# Editing a minibinder against a Pseudoalteromonas phage tail terminator protein

Target sequence, possibly one domain of the protein: MVELTDNHLLASEPLKTALQAVPGIRHVQYLNELDELDQVQYTPTLFYLYFGDDISDKANAGASMQLKQTWLVVLVDRLGCEQSTGKLLTSTIRALAGKKTDMVGPWQRVNTPIKPRYTKGYGFFPLAFTSQFKMRGN

Starting binder, 69 residues: SSDEEILRALREGLDENAAAAVRRFRRALQRQGFSEEAVLDGGQAFWDMLDEQIEESVRRVARRLRRAS

Modelled complex:
């Protein structure tokens, strides 16, 4: 289990790296750190951000706590007949689900009843993933 | 503080986080040159996802508080 010490958002880098490796993705954008962006529209794009922590009942067991971080990933893609959004979704899920690094424990896709949204030639496909961390309270 | 106050504070904090996340998402779409309609509709889709997750999270905390008391 990975320990968070001086960077609560440590998982942002391994998450970015995994998403950048998804075949067919043209852009990966971290939403918790907005800098100056190009004005060029990129699709397919993966947006991601830290959403929050969920603390287990075991967090009452003294100077240490276990927490589950939720990170959100949104695929935005053009609706077209020859591009398969389904393949991009599968590739994105496979890039994260069960994968771990030295900096993040295995990602678990969490079930969300949220349906994709379609508008004006684009599809918006939210995904959610969790990873377990520990940290010291003292 | 009662369980109801804890759950209300949790819900309010998660709602504030979701609103901030939606604003960031819309801003990023704008800066990438998406149309105004795509920005608004994309933000709404993202909000719907966050709201559903918030509701599930609040229900899970409520169950844990009930078992612990």
């Amino acid at each position: 289990m990975v320990e968070l010490t001086d960077n609560h958002l440590l998982a942002s880098e391994p998450l970015k790296t995994a998403l950048q490796a998804v075949p067919g993705i043209r852009h990966v954008q971290y939403l918790n750190e907005l800098d100056e962006l190009d004005q060029v529209q990129y699709t397919p794009t993966l947006f991601y951000l830290y959403f929050g922590d969920d603390i287990s009942d075991k967090a009452n067991a003294g100077a240490s706590m276990q927490l589950k971080q939720t990170w959100l990933v949104v695929l935005v893609d053009r609706l077209g007949c020859e591009q398969s959004t389904g393949k991009l979704l599968t590739s994105t899920i496979r890039a994260l689900a069960g994968k771990k690094t030295d900096m993040v424990g295995p990602w678990q896709r969490v079930n969300t009843p949220i349906k994709p949204r379609y508008t004006k030639g684009y599809g918006f496909f939210p995904l959610a993933f969790t990873s377990q961390f520990k940290m010291r309270g003292n | 503080s009662s369980d109801e106050e804890i759950l209300r504070a949790l819900r309010e904090g998660l709602d504030e986080n979701a609103a901030a996340a939606v604003r960031r998402f819309r801003r990023a779409l704008q800066r990438q040159g998406f149309s105004e309609e795509a920005v608004l509709d994309g933000g709404q889709a993202f909000w719907d996802m966050l709201d559903e997750q918030i509701e599930e999270s609040v229900r899970r905390v409520a169950r844990r508080l009930r078992r612990a008391s």

The site is a set of strands bearing hydrophobic target residues, including Phe47, Phe51, Leu72, Val74 and Phe124, bordered by loops and by target Arg117. The binder covers it with two helices and their connecting loop.

All structures and outcomes here come from computation, not measurement. Each mutant edits the current lead, the best binder so far, beginning with the starting design.

## Mutant 1

Q: Does phenylalanine 25 to leucine make a better or a worse predicted binder?

A: A far worse one. In the first helix, binder Phe25 rests against target Leu31, Phe47, Val74 and Phe124. The mutant cannot be placed reliably, suggesting that leucine is too small for this hydrophobic patch.

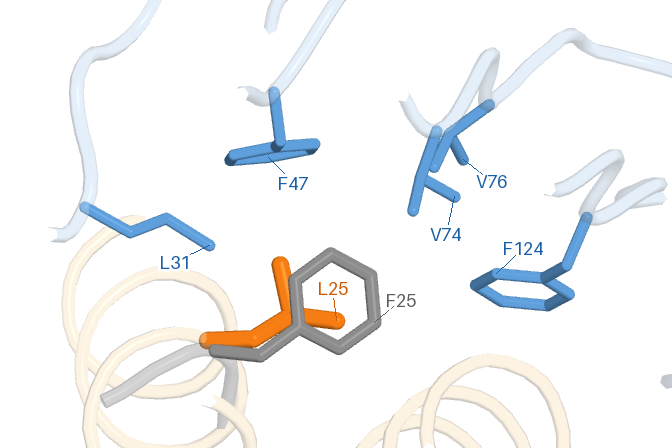
Phenylalanine 25 (old, gray) to leucine (new, orange), overlaid on the earlier pose near target Phe47, Val74 and Phe124 (blue). Dashes in these pictures mark polar contacts in a single prediction; the text follows the consensus of the predictions, so the two can differ.

## Mutant 2

Q: Is alanine 21 to tyrosine predicted to be better, worse or the same for binding?

A: Worse. Binder Ala21, in the first helix, only grazes target Leu49. Tyrosine leaves the pose uncertain, perhaps because its ring lacks room.

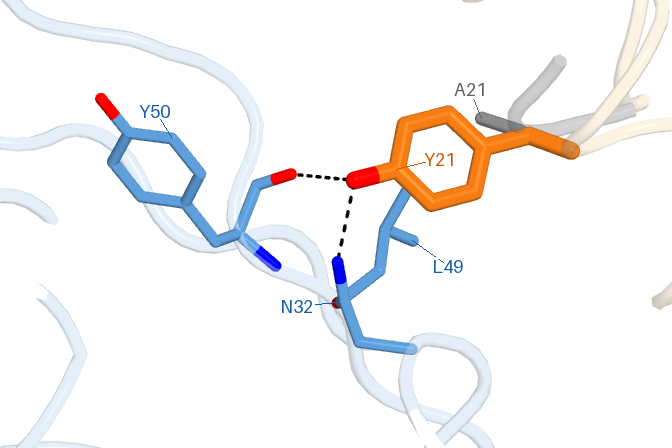
Alanine 21 to tyrosine, near target Asn32, Leu49 and Tyr50.

## Mutant 3

Q: Does alanine 21 to glutamine raise predicted binding?

A: No, it lowers it, and again no dependable pose emerges. Both an aromatic and a flexible polar replacement lose ground, so the space beside target Leu49 may favor a small residue.

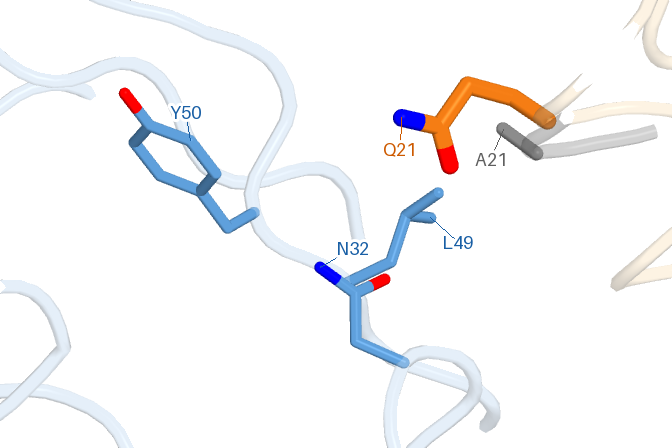
Alanine 21 to glutamine, near target Asn32, Leu49 and Tyr50.

## Mutant 4

Q: Does alanine 45 to leucine tighten the modelled hold on the target?

A: Seemingly not; the grip loosens. Binder Ala45, in the second helix, sits against target Arg117. The mutant's placement is unclear, and leucine's bulk may keep the helix from lying close.

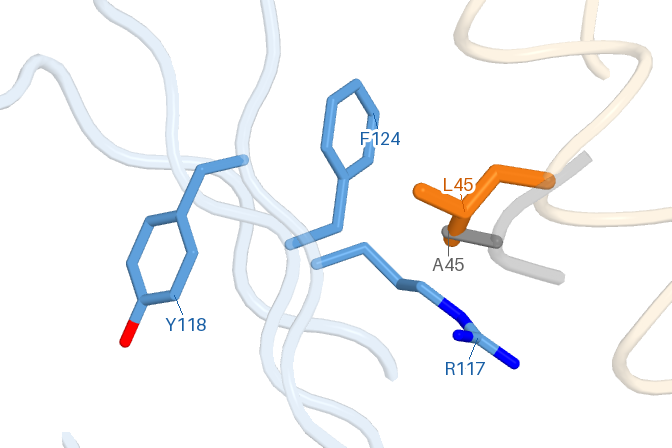
Alanine 45 to leucine, near target Arg117, Tyr118 and Phe124.

## Mutant 5

Q: Would phenylalanine 34 to leucine be expected to mature affinity?

A: No, it sharply erodes predicted affinity. From the loop, binder Phe34 meets target Gln41, Thr43, Val76 and Tyr122. Leucine yields no trustworthy pose, suggesting that hydrophobicity alone cannot replace the flat ring.

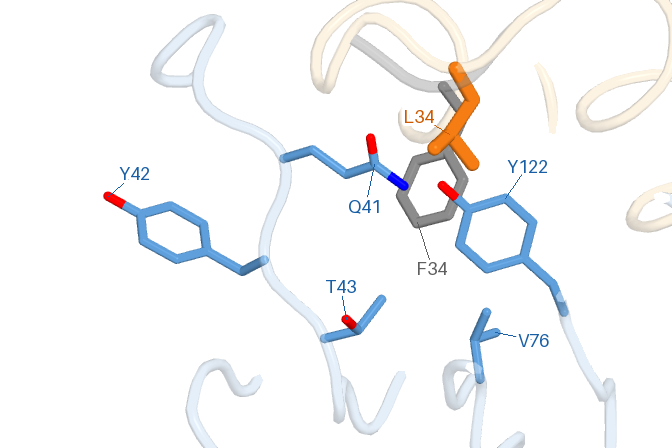
Phenylalanine 34 to leucine, overlaid on the earlier pose near target Gln41, Val76 and Tyr122.

## Mutant 6

Q: Would arginine 31 to alanine be worth keeping?

A: No, predicted binding declines. Binder Arg31, in the first helix, hydrogen-bonds to the backbone of target Asp35 and leans on target Leu37. Alanine's side chain cannot donate that bond, which may explain the unsettled pose.

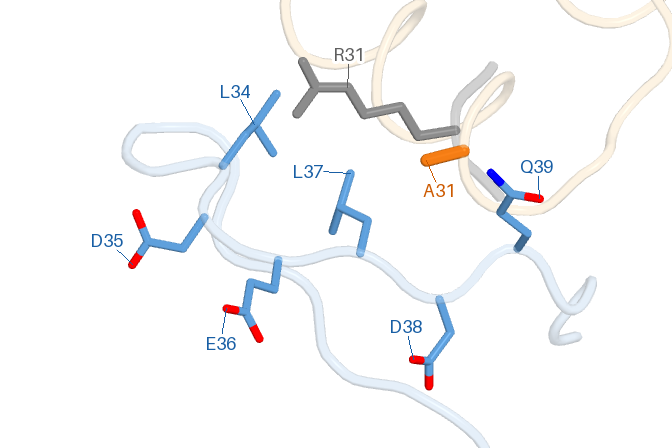
Arginine 31 to alanine, near target Asp35, Glu36 and Leu37.

## Mutant 7

Q: Does arginine 24 to methionine give a better or a worse binder in the prediction?

A: A much worse one, with no reliable placement. Binder Arg24, in the first helix, only brushes target Leu31, Asn32 and Leu34, so its contacts do not explain the loss.

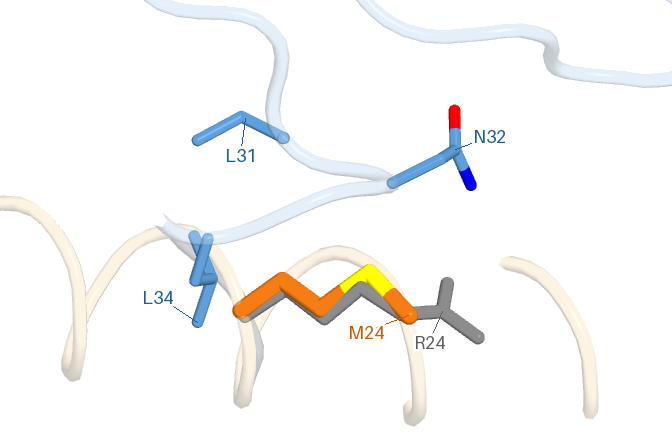
Arginine 24 to methionine, near target Leu31, Asn32 and Leu34.

## Mutant 8

Q: With leucine 29 to glutamate, is computed binding better, worse or the same?

A: Far worse. Binder Leu29, in the first helix, nestles against target Phe47 and Phe124. The mutant finds no convincing pose, probably because burying a carboxylate against these rings is costly.

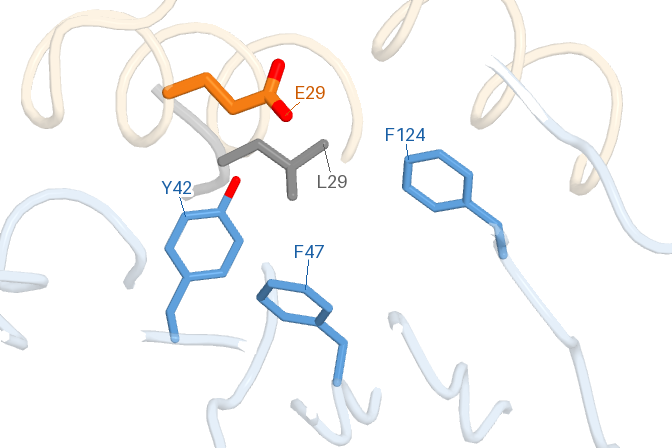
Leucine 29 to glutamate, near target Tyr42, Phe47 and Phe124.

## Mutant 9

Q: Is phenylalanine 34 to aspartate expected to raise binding?

A: No, predicted binding falls. A short, charged group replaces the ring that lies against target Val76 and Tyr122, and the pose becomes doubtful. Both replacements here point to a need for the ring, though the contacts do not explain why leucine fares worse.

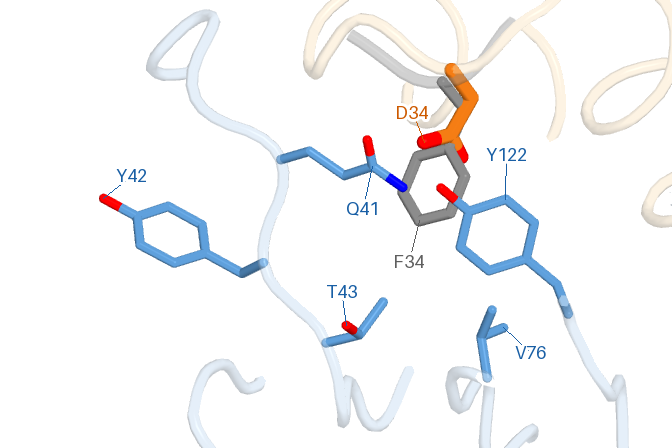
Phenylalanine 34 to aspartate, overlaid on the earlier pose near target Gln41, Val76 and Tyr122.

## Mutant 10

Q: Does the methionine 49 to valine mutant hold on more tightly?

A: Seemingly not; its predicted grip weakens. Binder Met49 reaches from the second helix to target Leu72 and Pro126. Valine is shorter and less suited to helices, and either trait could account for the uncertain placement.

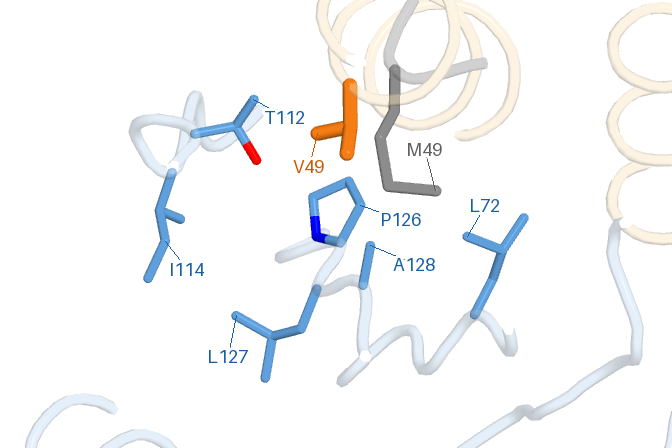
Methionine 49 to valine, near target Leu72, Pro126 and Ala128.

## Mutant 11

Q: Would asparagine 17 to arginine, together with aspartate 41 to glutamate, count as affinity-maturing?

A: Yes, predicted affinity improves, and this mutant becomes the current lead. In the first helix, binder Asn17 hardly reaches target Phe51, whereas arginine lies against target Phe51 and Gly52. In the second, binder Glu41 trades aspartate's hydrogen bond to target Thr119 for a salt bridge with target Arg117, while still touching the threonine.

Elsewhere, binder Phe25 gains target Val76, binder Ala45 gains target Pro126, and binder Glu52 forms a salt bridge with target Lys115. Longer reach may help at both edited positions, but neither edit can be credited alone.

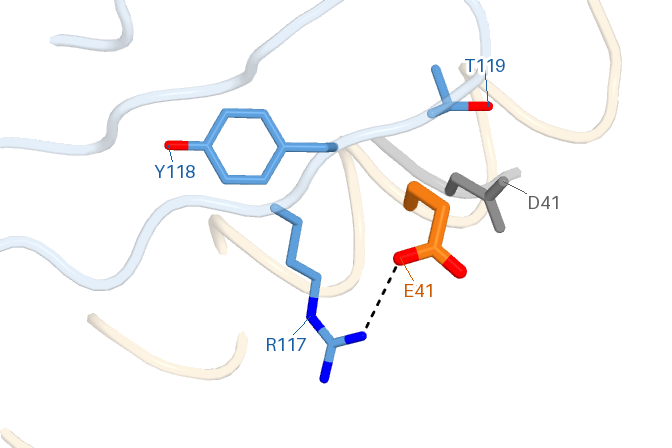
Aspartate 41 to glutamate, near target Arg117, Tyr118 and Thr119.

## Mutant 12

Q: Is glutamine 53 to methionine worth adopting?

A: Yes, predicted binding improves greatly, and the edit joins the current lead. Binder Gln53, in the second helix, contacts target Val110; methionine keeps that contact and adds target Phe51 and Thr70. A flexible nonpolar chain probably suits this largely hydrophobic patch better than an amide. Binder Glu52 also picks up target Pro113, while binder Leu29 loses target Phe124.

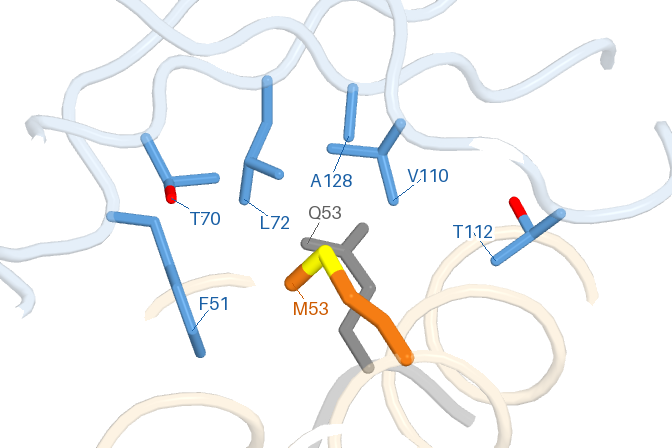
Glutamine 53 to methionine, near target Phe51, Thr70 and Val110.

## Mutant 13

Q: Does glycine 42 to glutamine turn this into a better or a worse predicted binder?

A: A far worse one. Binder Gly42, in the second helix, just skims target Phe124. Glutamine leaves no credible pose, suggesting that the helix passes too close to accommodate a long side chain.

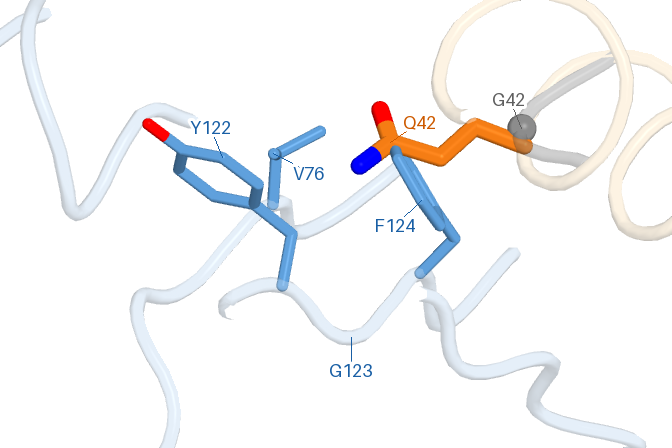
Glycine 42 to glutamine, overlaid on the earlier pose near target Val76, Tyr122 and Phe124.

## Mutant 14

Q: Is methionine 53 to lysine, with arginine 64 to aspartate, better than the current lead, worse or the same?

A: Worse, by prediction. Binder Lys53 keeps target Val110 and forms a salt bridge with target Asp54, but gives up target Phe51 and Thr70. Farther along the helix, binder Arg64 has no lasting contact, while aspartate puts a like charge near target Asp57. Binder Leu29 regains target Phe124, and binder Glu52 loses target Pro113. Lost packing, repulsion or both could be responsible.

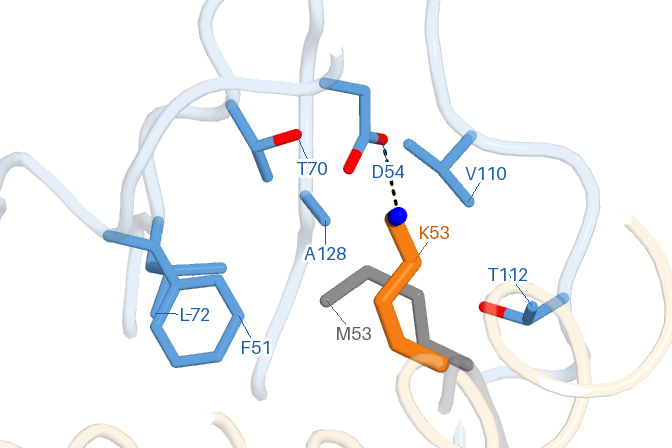
Methionine 53 to lysine, near target Phe51, Asp54 and Val110.

## Mutant 15

Q: Does phenylalanine 46 to leucine raise computed binding?

A: It does, and the edit enters the current lead. Binder Phe46, in the second helix, presses on target Leu49, Leu72 and Val74; leucine only grazes target Leu72, Val74 and Pro126. Binder Leu29 recovers target Phe124, binder Met53 exchanges target Phe51 and Thr70 for Ala128, and binder Glu41 loses target Thr119. The smaller residue may let the helices settle differently, but the contacts do not clearly explain the gain.

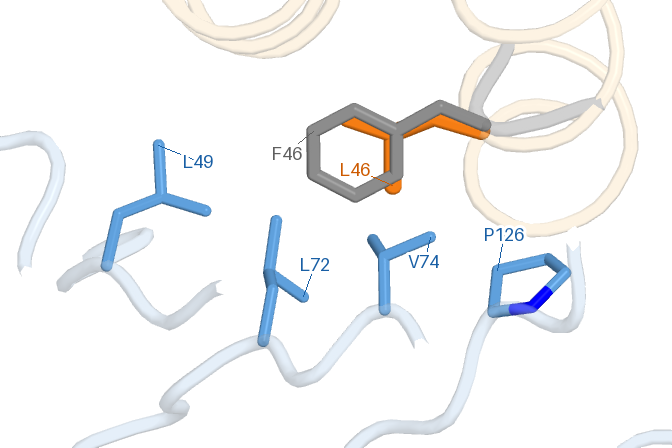
Phenylalanine 46 to leucine, near target Leu49, Leu72 and Val74.

## Mutant 16

Q: Does glutamate 41 to aspartate, with methionine 49 to valine, give a tighter hold?

A: Seemingly not; the modelled grip loosens greatly. Binder Asp41 retains the salt bridge to target Arg117, hydrogen-bonds to target Thr119 and Tyr122, and touches target Lys120. Binder Val49 keeps target Pro126 but swaps target Leu127 and Ala128 for Leu72, Pro113, Ile114 and Phe124.

Binder Arg24 and Arg31 gain hydrogen bonds to the target backbone, while binder Glu37 loses its bond and packing with target Thr119. These mixed changes do not explain so large a drop. Valine also hurts alone in mutant 10, but its share here is unknown.

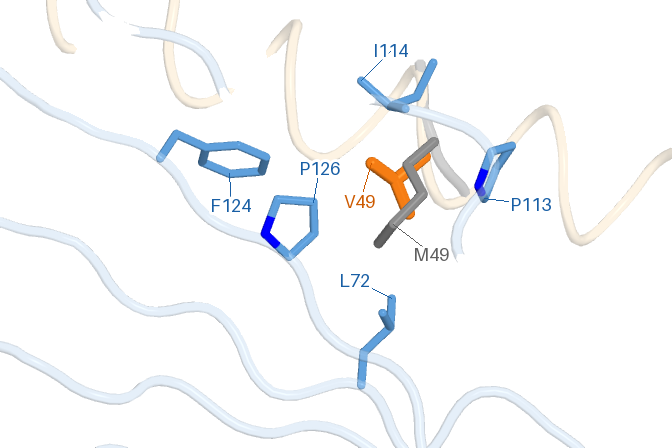
Methionine 49 to valine, with the old binder overlaid on the new pose, near target Leu72, Ile114 and Pro126.

## Mutant 17

Q: Would arginine 17 to glutamine mature affinity?

A: No, predicted affinity stays about flat, and the current lead keeps arginine. Glutamine loses target Gly52 but still lies against target Phe51 and hydrogen-bonds to its backbone. Binder Arg24 gains target Leu49, and binder Glu41 regains target Thr119. A positive charge at binder position 17 seems unnecessary.

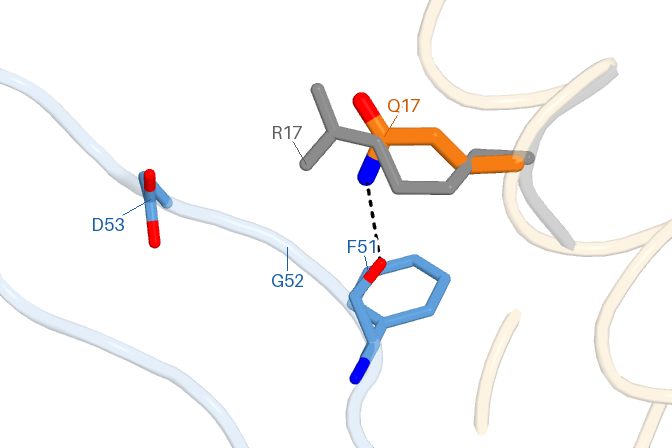
Arginine 17 to glutamine, near target Phe51, Gly52 and Asp53.

## Mutant 18

Q: Would arginine 17 to lysine be worth keeping?

A: Not especially; predicted binding barely changes, so arginine stays. Lysine also loses target Gly52 while holding target Phe51, suggesting that several long polar side chains can cover that ring similarly.

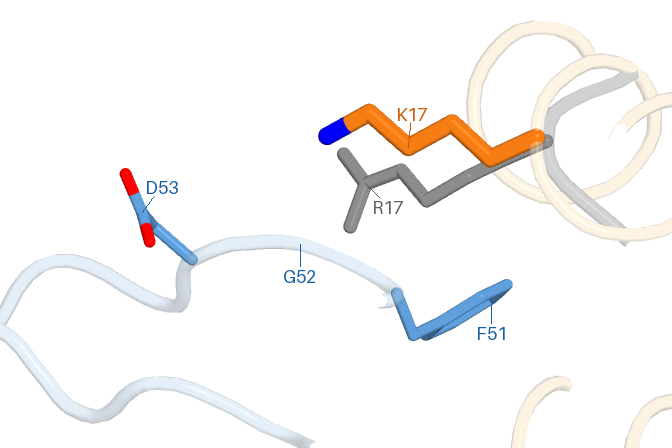
Arginine 17 to lysine, near target Phe51, Gly52 and Asp53.

## What the target wants

The best design is mutant 15: SSDEEILRALREGLDERAAAAVRRFRRALQRQGFSEEAVLEGGQALWDMLDEMIEESVRRVARRLRRAS

It carries asparagine 17 to arginine, aspartate 41 to glutamate, phenylalanine 46 to leucine and glutamine 53 to methionine. Its interface is confidently modelled, and its predicted binding is far better than the starting design's.

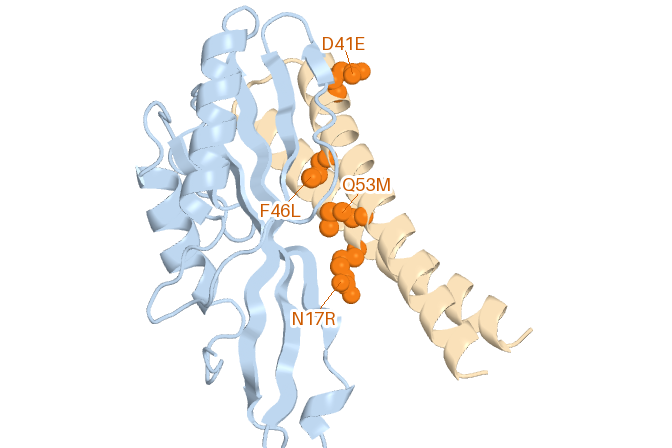
The final complex, with the target pale blue, the binder pale orange and side chains changed from the start as orange spheres.

The predictions favor a hydrophobic binder face: aromatic rings at 25 and 34, leucine at 29, and flexible methionines at 49 and 53. At 46, leucine does better than phenylalanine.

Around that face, they favor arginines at binder positions 24 and 31 and accept arginine, glutamine or lysine at 17. Acidic side chains meet the target's basic edge, with binder Glu41 and Asp48 pairing with target Arg117, and binder Glu52 with target Lys115.

They argue against bulky replacements for binder Ala21, Gly42 and Ala45, negative charge at 29 or 34, leucine at 25 or 34, and valine at 49.